Interviewer: The target is a Schlafen AlbA-2 domain-containing protein from an unclassified Brachybacterium.

Target sequence: METQELVDDLRRRGVETTRVELKAAAGGLPKSTVETLSAFANARGGTLLLDIDNDLRPVDADVEALRDALSRMASTDLVPPLRGEIDIEVIDGKHRIVRFDVPEVPLEDKPCYVSTRGRYHGSFIRSGEGDHRLTRR

Starting minibinder: DDDVGLMVSPDTGIMVFLEPGPSDEEIERAVEVAVEEARKHGVRDAEARARRAAAESLRRLGRDKVIIRVPIR

The two are predicted to dock like this:
């Protein structure tokens, strides 16, 4: 789906789906974004939009810096690294946002986890709560 | 901590994963975890499905990567 159409659809339906995440990122890429990437990769994938808030208002952050930070995060902070293009898109004829369509990793590559936290503490799932668990010893 | 990781959601189902190279006992324990979770979610034939998933994982991925997935939708 083209980015303008996606944003228009979200404005009509709201952002209640578990497959689209919006982050204003006005102060830069939040560190918690890596958890969102892990969760999308471990489930059915999803779309991350930066420089747009949950009221679907553009924020005017530094989108090139956000794209570059997201690219580094996707390639260096996760095991396995995530593939895919991270694009700067124009919406409403003038506002720039960042879009990343995060793929589901193949089953053999799951869990996709935050490298510094390990497989158990660094693996996330998106189900409205963002949950992962260790079981008993 | 333990050698068994557990993820549960409507989108993924029940997913149980092990550190690489598990023993037969560790695989059996992972199956039991998957069965327990599947039963909590009302999955029919939970034991048969979990054992089938474990066998498929071993066939496709070997012992270096054991992942048991049981859908719950």

Designer: Every structure and binding outcome here is computed, and none comes from an experiment.

Interviewer: Step 1 is R69E, in the binder's third strand, where Arg69 has no consistent contact with the target. What does reversing the charge do?

Designer: Predicted binding is about the same, so the starting design remains the running best. Glu69 rests against the target's Leu107, but that contact seems to add little here.

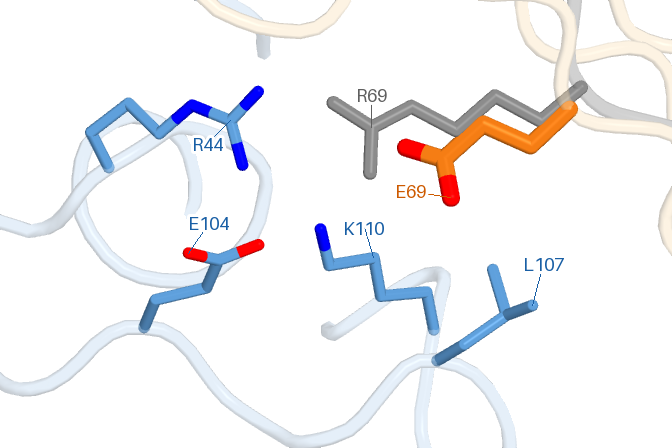
R69E near the target's Arg44, Glu104, Leu107 and Lys110, with the old side chain gray, the new one orange and target residues blue. Each close-up shows one of several predicted models, with close polar atoms joined by dashes; some don't hold up in repeat predictions, and the text doesn't count them.

Interviewer: Step 2 pairs D3S with E19L. The binder's Asp3 grazes the target's Tyr120, while Glu19, in a loop, lies against that tyrosine, hydrogen-bonds to it and forms a salt bridge with the target's Arg119.

Designer: The modelled interface deteriorates, and both mutations are dropped. The binder cannot be placed reliably. Removing acidic groups near an arginine may be costly, though the pair doesn't reveal which matters.

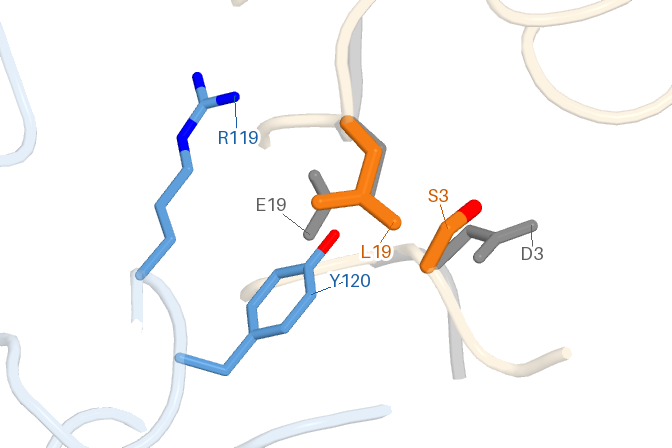
E19L and D3S, with the target's Arg119 and Tyr120.

Interviewer: What about step 3, T12V? Thr12, in the binder's second strand, sits against the target's Ala43.

Designer: Predicted binding is stronger, and this becomes the running best. Val12 keeps the Ala43 contact, and the binder's Met7 now also reaches the target's Ile125. Valine has threonine's branched shape with a methyl replacing the hydroxyl, which probably suits this small nonpolar patch.

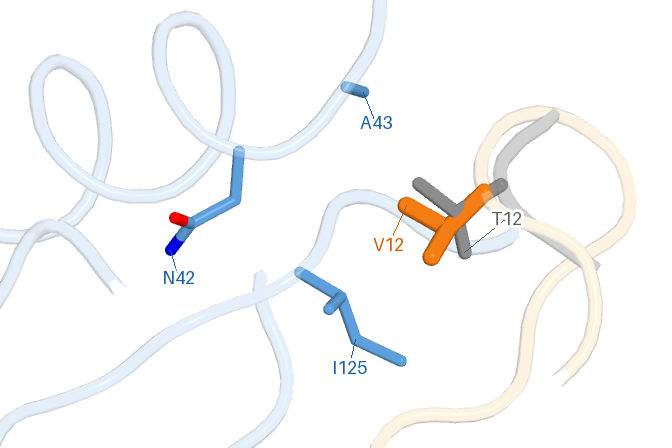
T12V beside the target's Asn42, Ala43 and Ile125.

Interviewer: Step 4 is F17A, further along that strand. The binder's Phe17 contacts the target's Lys110, Pro111, Arg119 and Leu134.

Designer: Here the modelled interface deteriorates sharply, so phenylalanine stays. No dependable binding arrangement emerges. The ring likely fills the space among proline, leucine and the hydrocarbon stems of the basic residues, which alanine's methyl cannot span.

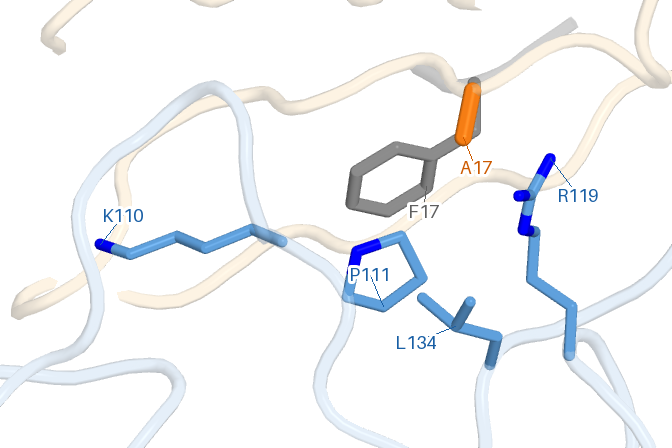
F17A among the target's Lys110, Pro111, Arg119 and Leu134.

Interviewer: Step 5 takes E19L alone. In the running best, Glu19 leans on the target's Tyr120 and hydrogen-bonds to it.

Designer: Predicted binding is weaker, and Glu19 is retained. Leu19 still lies against Tyr120 and bonds to it through its backbone, but its side chain cannot hydrogen-bond. The carboxylate seems to offer something that nonpolar contact doesn't replace.

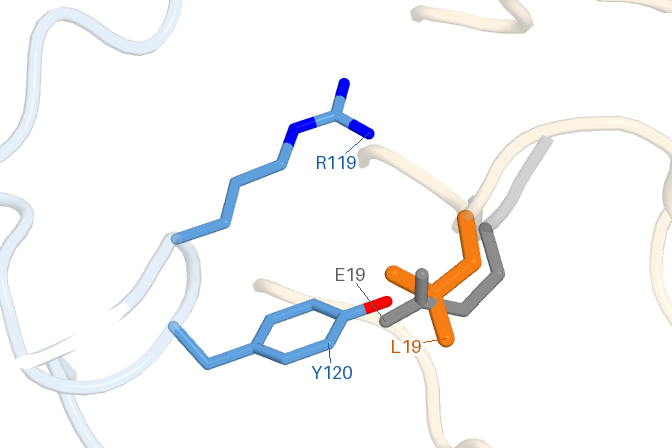
E19L next to the target's Arg119 and Tyr120.

Interviewer: Step 6 combines L18I and V33P. The backbone of the binder's Leu18 hydrogen-bonds to the target's Arg119, and Val33, in the first helix, brushes the target's Arg137.

Designer: The modelled interface deteriorates, and neither is kept. Ile18 loses that bond and only skims the target's Tyr120, while Pro33 still brushes Arg137. Isoleucine's branching could shift the strand, or proline could distort the helix.

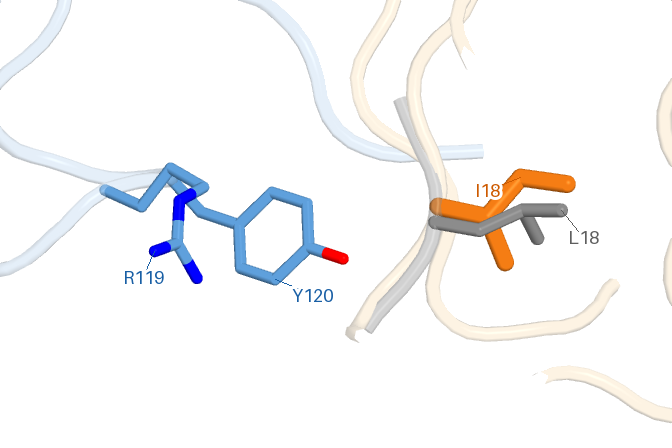
L18I with the target's Arg119 and Tyr120.

Interviewer: Step 7 is V12E, putting a charge where the binder's valine meets the target's Ala43. How does it fare?

Designer: Much weaker predicted binding leaves Val12 in place. The binder's position becomes uncertain. Together with valine's advantage over threonine, this suggests a preference for a compact nonpolar group, even with the target's Arg44 next door.

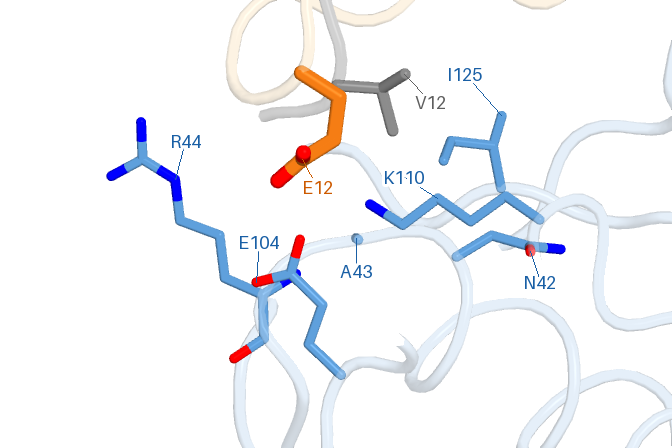
V12E near the target's Asn42, Ala43, Arg44 and Ile125.

Interviewer: Step 8 brings D1E and M15H. The binder's Asp1 has no regular partner, and Met15, in the second strand, rests on the target's Lys110.

Designer: The modelled interface deteriorates, so the running best is unchanged. There is no trustworthy placement to inspect. A rigid, polar histidine may follow the lysine's stem less well than flexible methionine, but it isn't tested alone.

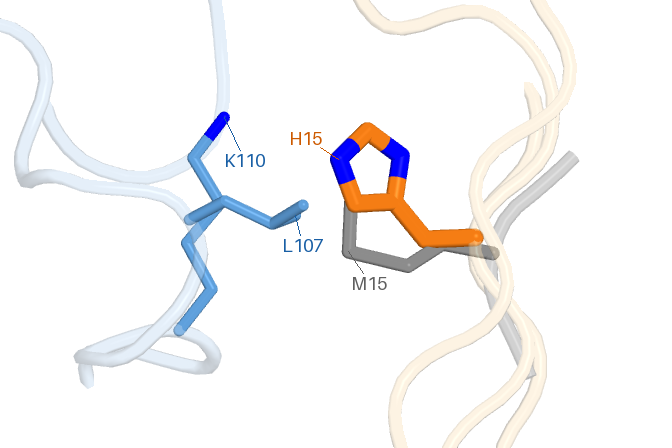
M15H beside the target's Leu107 and Lys110.

Interviewer: Step 9 is L6V with D11E. Leu6, in the binder's first strand, makes a backbone-to-backbone hydrogen bond with the target's Thr135 and contacts Arg137. The binder's Asp11, in a loop, lightly touches the target's Ala43 and Arg44.

Designer: The modelled interface improves, and both join the running best. Val6 only grazes Thr135, while Glu11 settles against Arg44. The binder's Asp3 gains a backbone hydrogen bond to the target's Tyr120. Its Lys65 loses a bond to the target's Lys110 backbone, but also escapes the like charge of Arg119. Glutamate's reach or valine's liking for strands could help; the credit can't be divided.

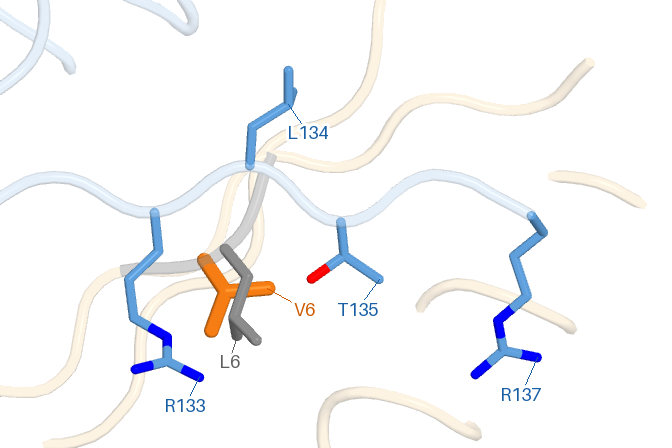
L6V alongside the target's Arg133, Leu134, Thr135 and Arg137.

Interviewer: In step 10, V12T comes with R29W. The binder's Val12 contacts the target's Ala43, and Arg29, in the first helix, is at the fringe of the target's Arg137.

Designer: Predicted binding is far weaker, and both are discarded. Thr12 still meets Ala43, and Trp29 lies against the target's Arg136 and Arg137. However, the binder's Ile67 and Arg69 lose contact with the target's Glu108 and Leu107, respectively. Threonine undoes an earlier gain, and the bulky tryptophan may also pull the third strand away by tilting the binder.

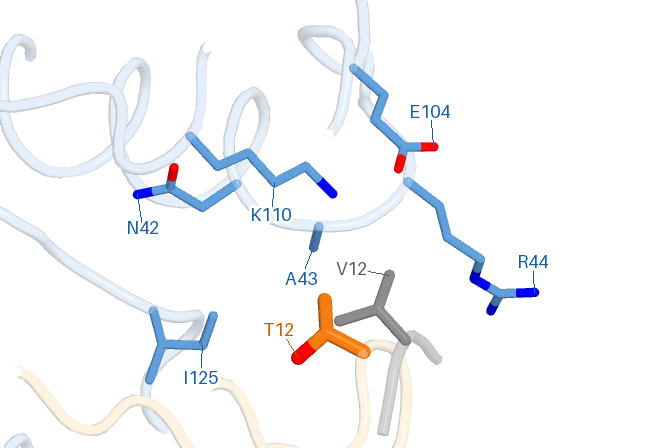
V12T near the target's Asn42, Ala43, Arg44 and Ile125.

Interviewer: And step 11, K65M? Lys65, in the loop before the binder's third strand, lies along the target's Glu108 and hydrogen-bonds to its backbone.

Designer: The modelled interface deteriorates badly, so Lys65 stays. The variant has no convincing docked position. Methionine lacks the amino group for that bond, but this result alone doesn't establish that as the cause.

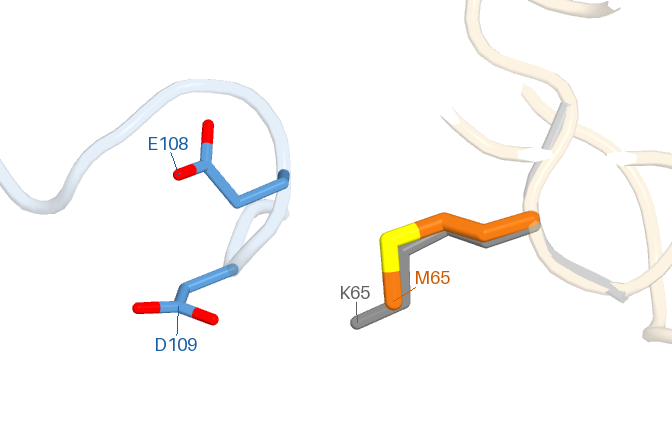
K65M laid onto the earlier design's pose, by the target's Glu108 and Asp109.

Interviewer: Step 12 has D2R and M7I. The binder's Asp2 just reaches the target's Arg137. Met7, in the first strand, nestles against the target's Asn42, Ser123, Phe124 and Ile125.

Designer: Predicted binding is much weaker, and neither goes forward. Arg2 bonds to Arg137 through its backbone, while Ile7 leaves methionine's site for the target's His132. The binder's Glu11 and Phe17 shift partners, and its Glu36 loses a salt bridge to Arg137. A short, branched residue may not fit methionine's niche, though the added positive charge could also contribute.

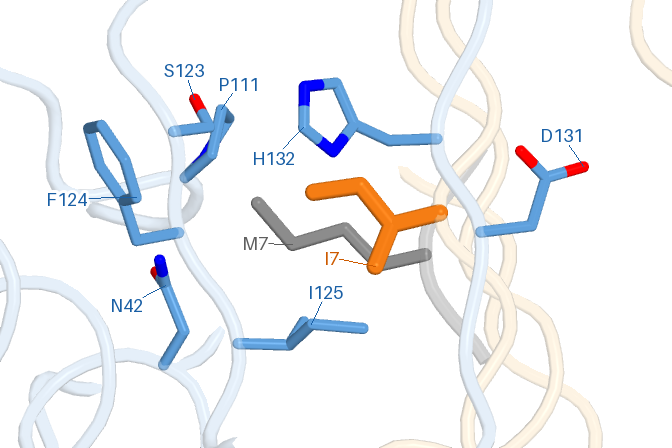
M7I with the target's Asn42, Ser123, Phe124, Ile125 and His132.

Interviewer: Step 13 joins P10E to R69E. Pro10, in the loop after the binder's first strand, has no stable target contact. Arg69 now rests against the target's Leu107.

Designer: The modelled interface improves greatly, giving a new running best with both mutations. Glu10's backbone hydrogen-bonds to the target's Ser127, and Glu69 only brushes Leu107. The binder's Ser9 gains a hydrogen bond to the target's Arg126 backbone, Val12 reaches Arg44, and Glu19 forms a salt bridge with Arg119. Some contacts from the binder's Asp3, Glu11 and Ile67 disappear.

Replacing proline frees a backbone NH and may let the loop settle. R69E made little difference earlier, which points toward P10E, but that was in a different background.

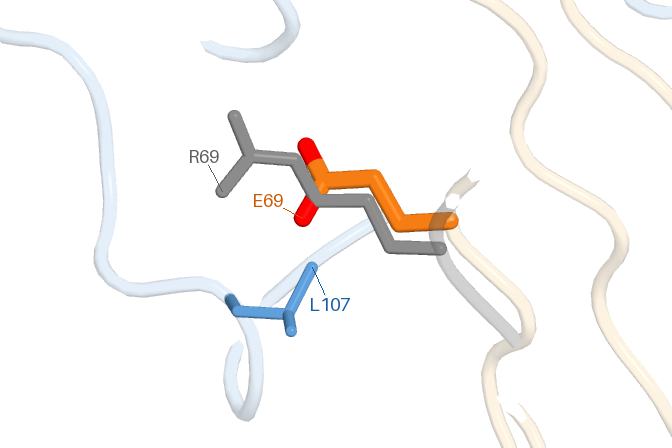
R69E beside the target's Leu107.

Interviewer: Step 14 is L61Y, in the binder's second helix, where leucine contacts the target's Glu108. What does a ring do there?

Designer: Predicted binding is essentially unchanged, and Leu61 stays. Tyr61 meets the same glutamate, with modest contact changes around the binder's Asp3, Met7 and Phe17. The site seems to accept the extra bulk without rewarding it.

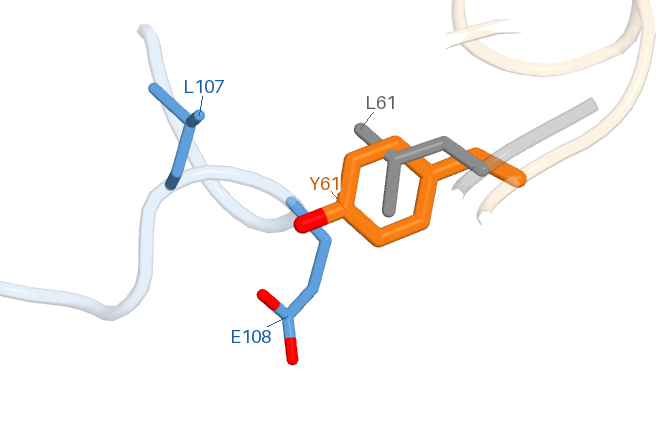
L61Y near the target's Leu107 and Glu108.

Interviewer: Step 15 is S9R plus E10T. The binder's Ser9 sits against the target's Ile125 and hydrogen-bonds to the Arg126 backbone, while Glu10's backbone bonds to the target's Ser127.

Designer: A steep deterioration of the modelled interface rules out the pair. The binder's placement is unreliable. Arginine may be too large for serine's spot, and threonine could alter the loop's shape.

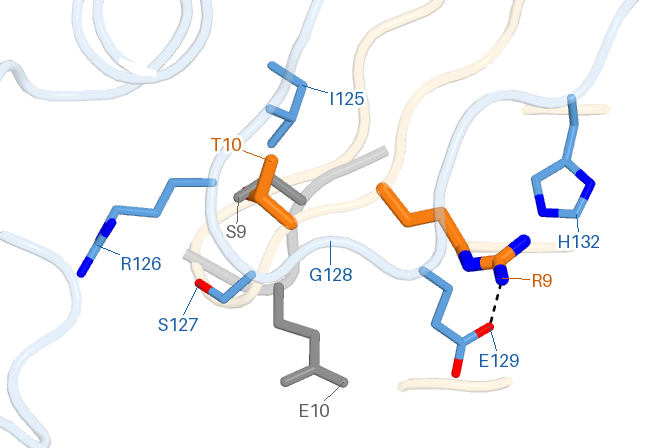
S9R and E10T by the target's Ile125, Arg126, Ser127 and Gly128.

Interviewer: Step 16 takes D1E by itself. The binder's Asp1 now makes glancing contact with the target's Arg136.

Designer: The modelled interface holds about level, so Asp1 remains. Glu1 finds no lasting partner, as might be expected at a loose chain end. That makes M15H the likelier cause of step 8's loss, although the background has changed.

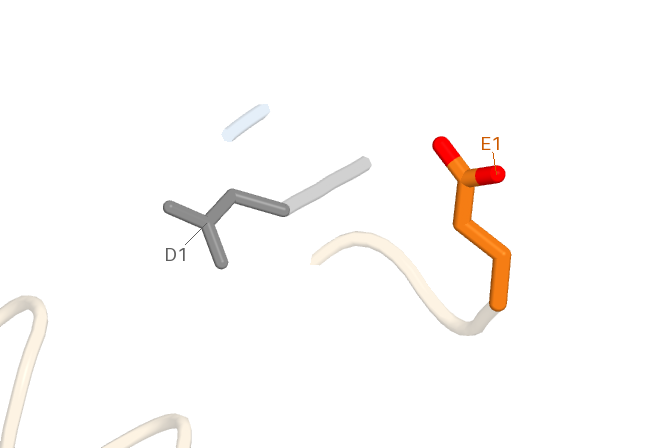
D1E, with the old binder laid onto the new pose and no target residue close enough to draw.

Interviewer: Step 17 couples D2H and S9F. The binder's Asp2 skims the target's Arg137, and Ser9 has its Ile125 contact and its bond to the target's Arg126 backbone.

Designer: Predicted binding is far weaker, and the running best stands. No credible bound arrangement appears. Phenylalanine removes the hydroxyl and probably crowds the site, though a contribution from His2 can't be excluded.

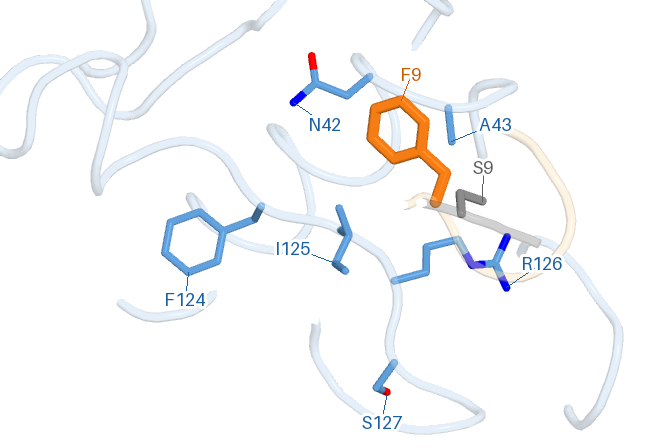
S9F among the target's Asn42, Ala43, Ile125, Arg126 and Ser127.

Interviewer: Step 18 is V8L with S9V. The binder's Val8 lightly touches the target's Ile125 and Ser127, and Ser9 is again the residue bonded to the Arg126 backbone.

Designer: The modelled interface deteriorates severely, and both are set aside. The binder again lacks a well-defined position. Even a fairly small replacement removes Ser9's hydroxyl, a loss shared by all the variants there. That suggests the hydrogen bond matters, but each comes with a second mutation.

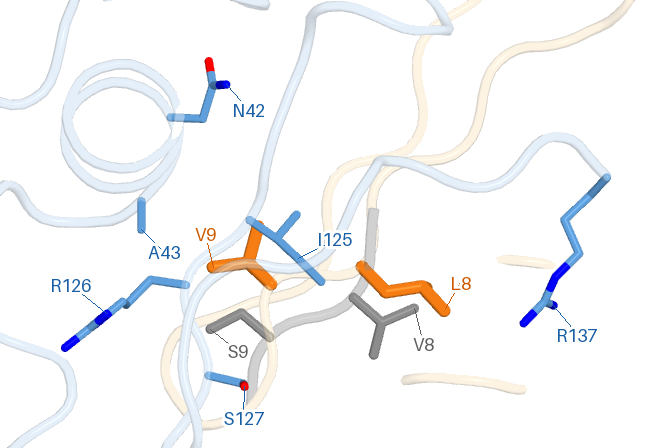
S9V and V8L near the target's Ile125, Arg126 and Ser127.

Interviewer: Step 19 is K65I. The binder's Lys65 now lies against the target's Glu108, hydrogen-bonds to the Lys110 backbone and sits near the like-charged Arg119.

Designer: Predicted binding hardly changes, so lysine stays. Ile65 keeps the Glu108 contact, and losing the bond may be offset by losing the repulsion. A positive charge therefore seems dispensable in this design. The contacts don't explain why methionine fared so poorly in the earlier one.

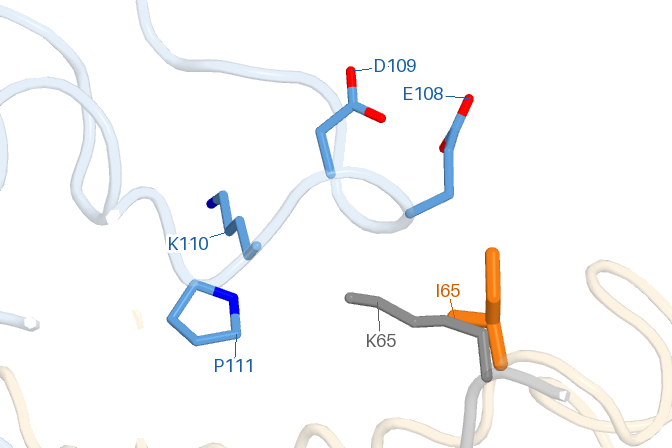
K65I beside the target's Glu108, Asp109, Lys110 and Pro111.

Interviewer: Which design is best overall?

Designer: The one from step 13, carrying L6V, P10E, D11E, T12V and R69E. Its predicted binding is far stronger than the starting design's, and its interface is modelled with confidence.

Its sequence: DDDVGVMVSEEVGIMVFLEPGPSDEEIERAVEVAVEEARKHGVRDAEARARRAAAESLRRLGRDKVIIEVPIR

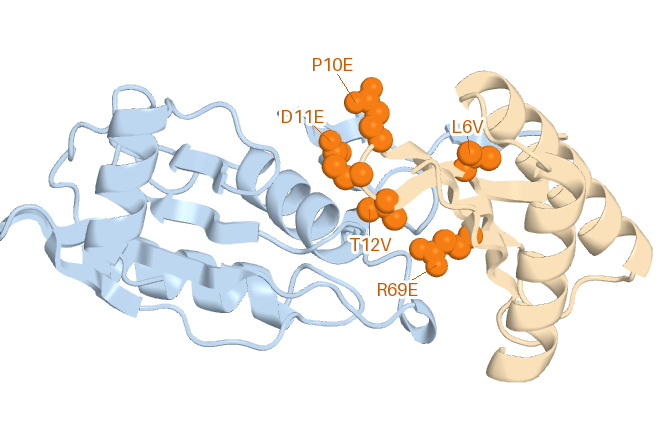
The whole final complex, with the target pale blue, the binder pale orange and side chains that differ from the start as orange spheres.

Interviewer: What does this target want from a binder?

Designer: The predictions favor a first strand that pairs with the target's backbone, through the binder's Val4 to the target's Arg137 and Val6 to Thr135. A long, flexible Met7 fits among the target's Asn42, Ser123, Phe124, Ile125 and Leu134. Next come a small hydrogen-bonding Ser9 facing the target's Arg126, and a proline-free loop whose Glu10 and Glu11 backbones bond to the target's Ser127 and Arg44.

The clearest preferences, from single mutations, are a compact nonpolar Val12 against the target's Ala43, a large aromatic Phe17 among the target's Lys110, Pro111 and Leu134, and an acidic Glu19 by the target's Arg119 and Tyr120. The binder's Met15 and Leu18 support that stretch, while its Glu36 and Glu37 form salt bridges with the target's Arg137. Binder positions 1, 61, 65 and 69 each tolerate the occasional substitution, though methionine at 65 fares badly.

The predictions argue against polar or charged residues at binder position 12, shrinking Phe17 and removing Glu19's carboxylate. With less certainty, because those mutations come in pairs, they also discourage replacing Met7, Ser9 or Met15.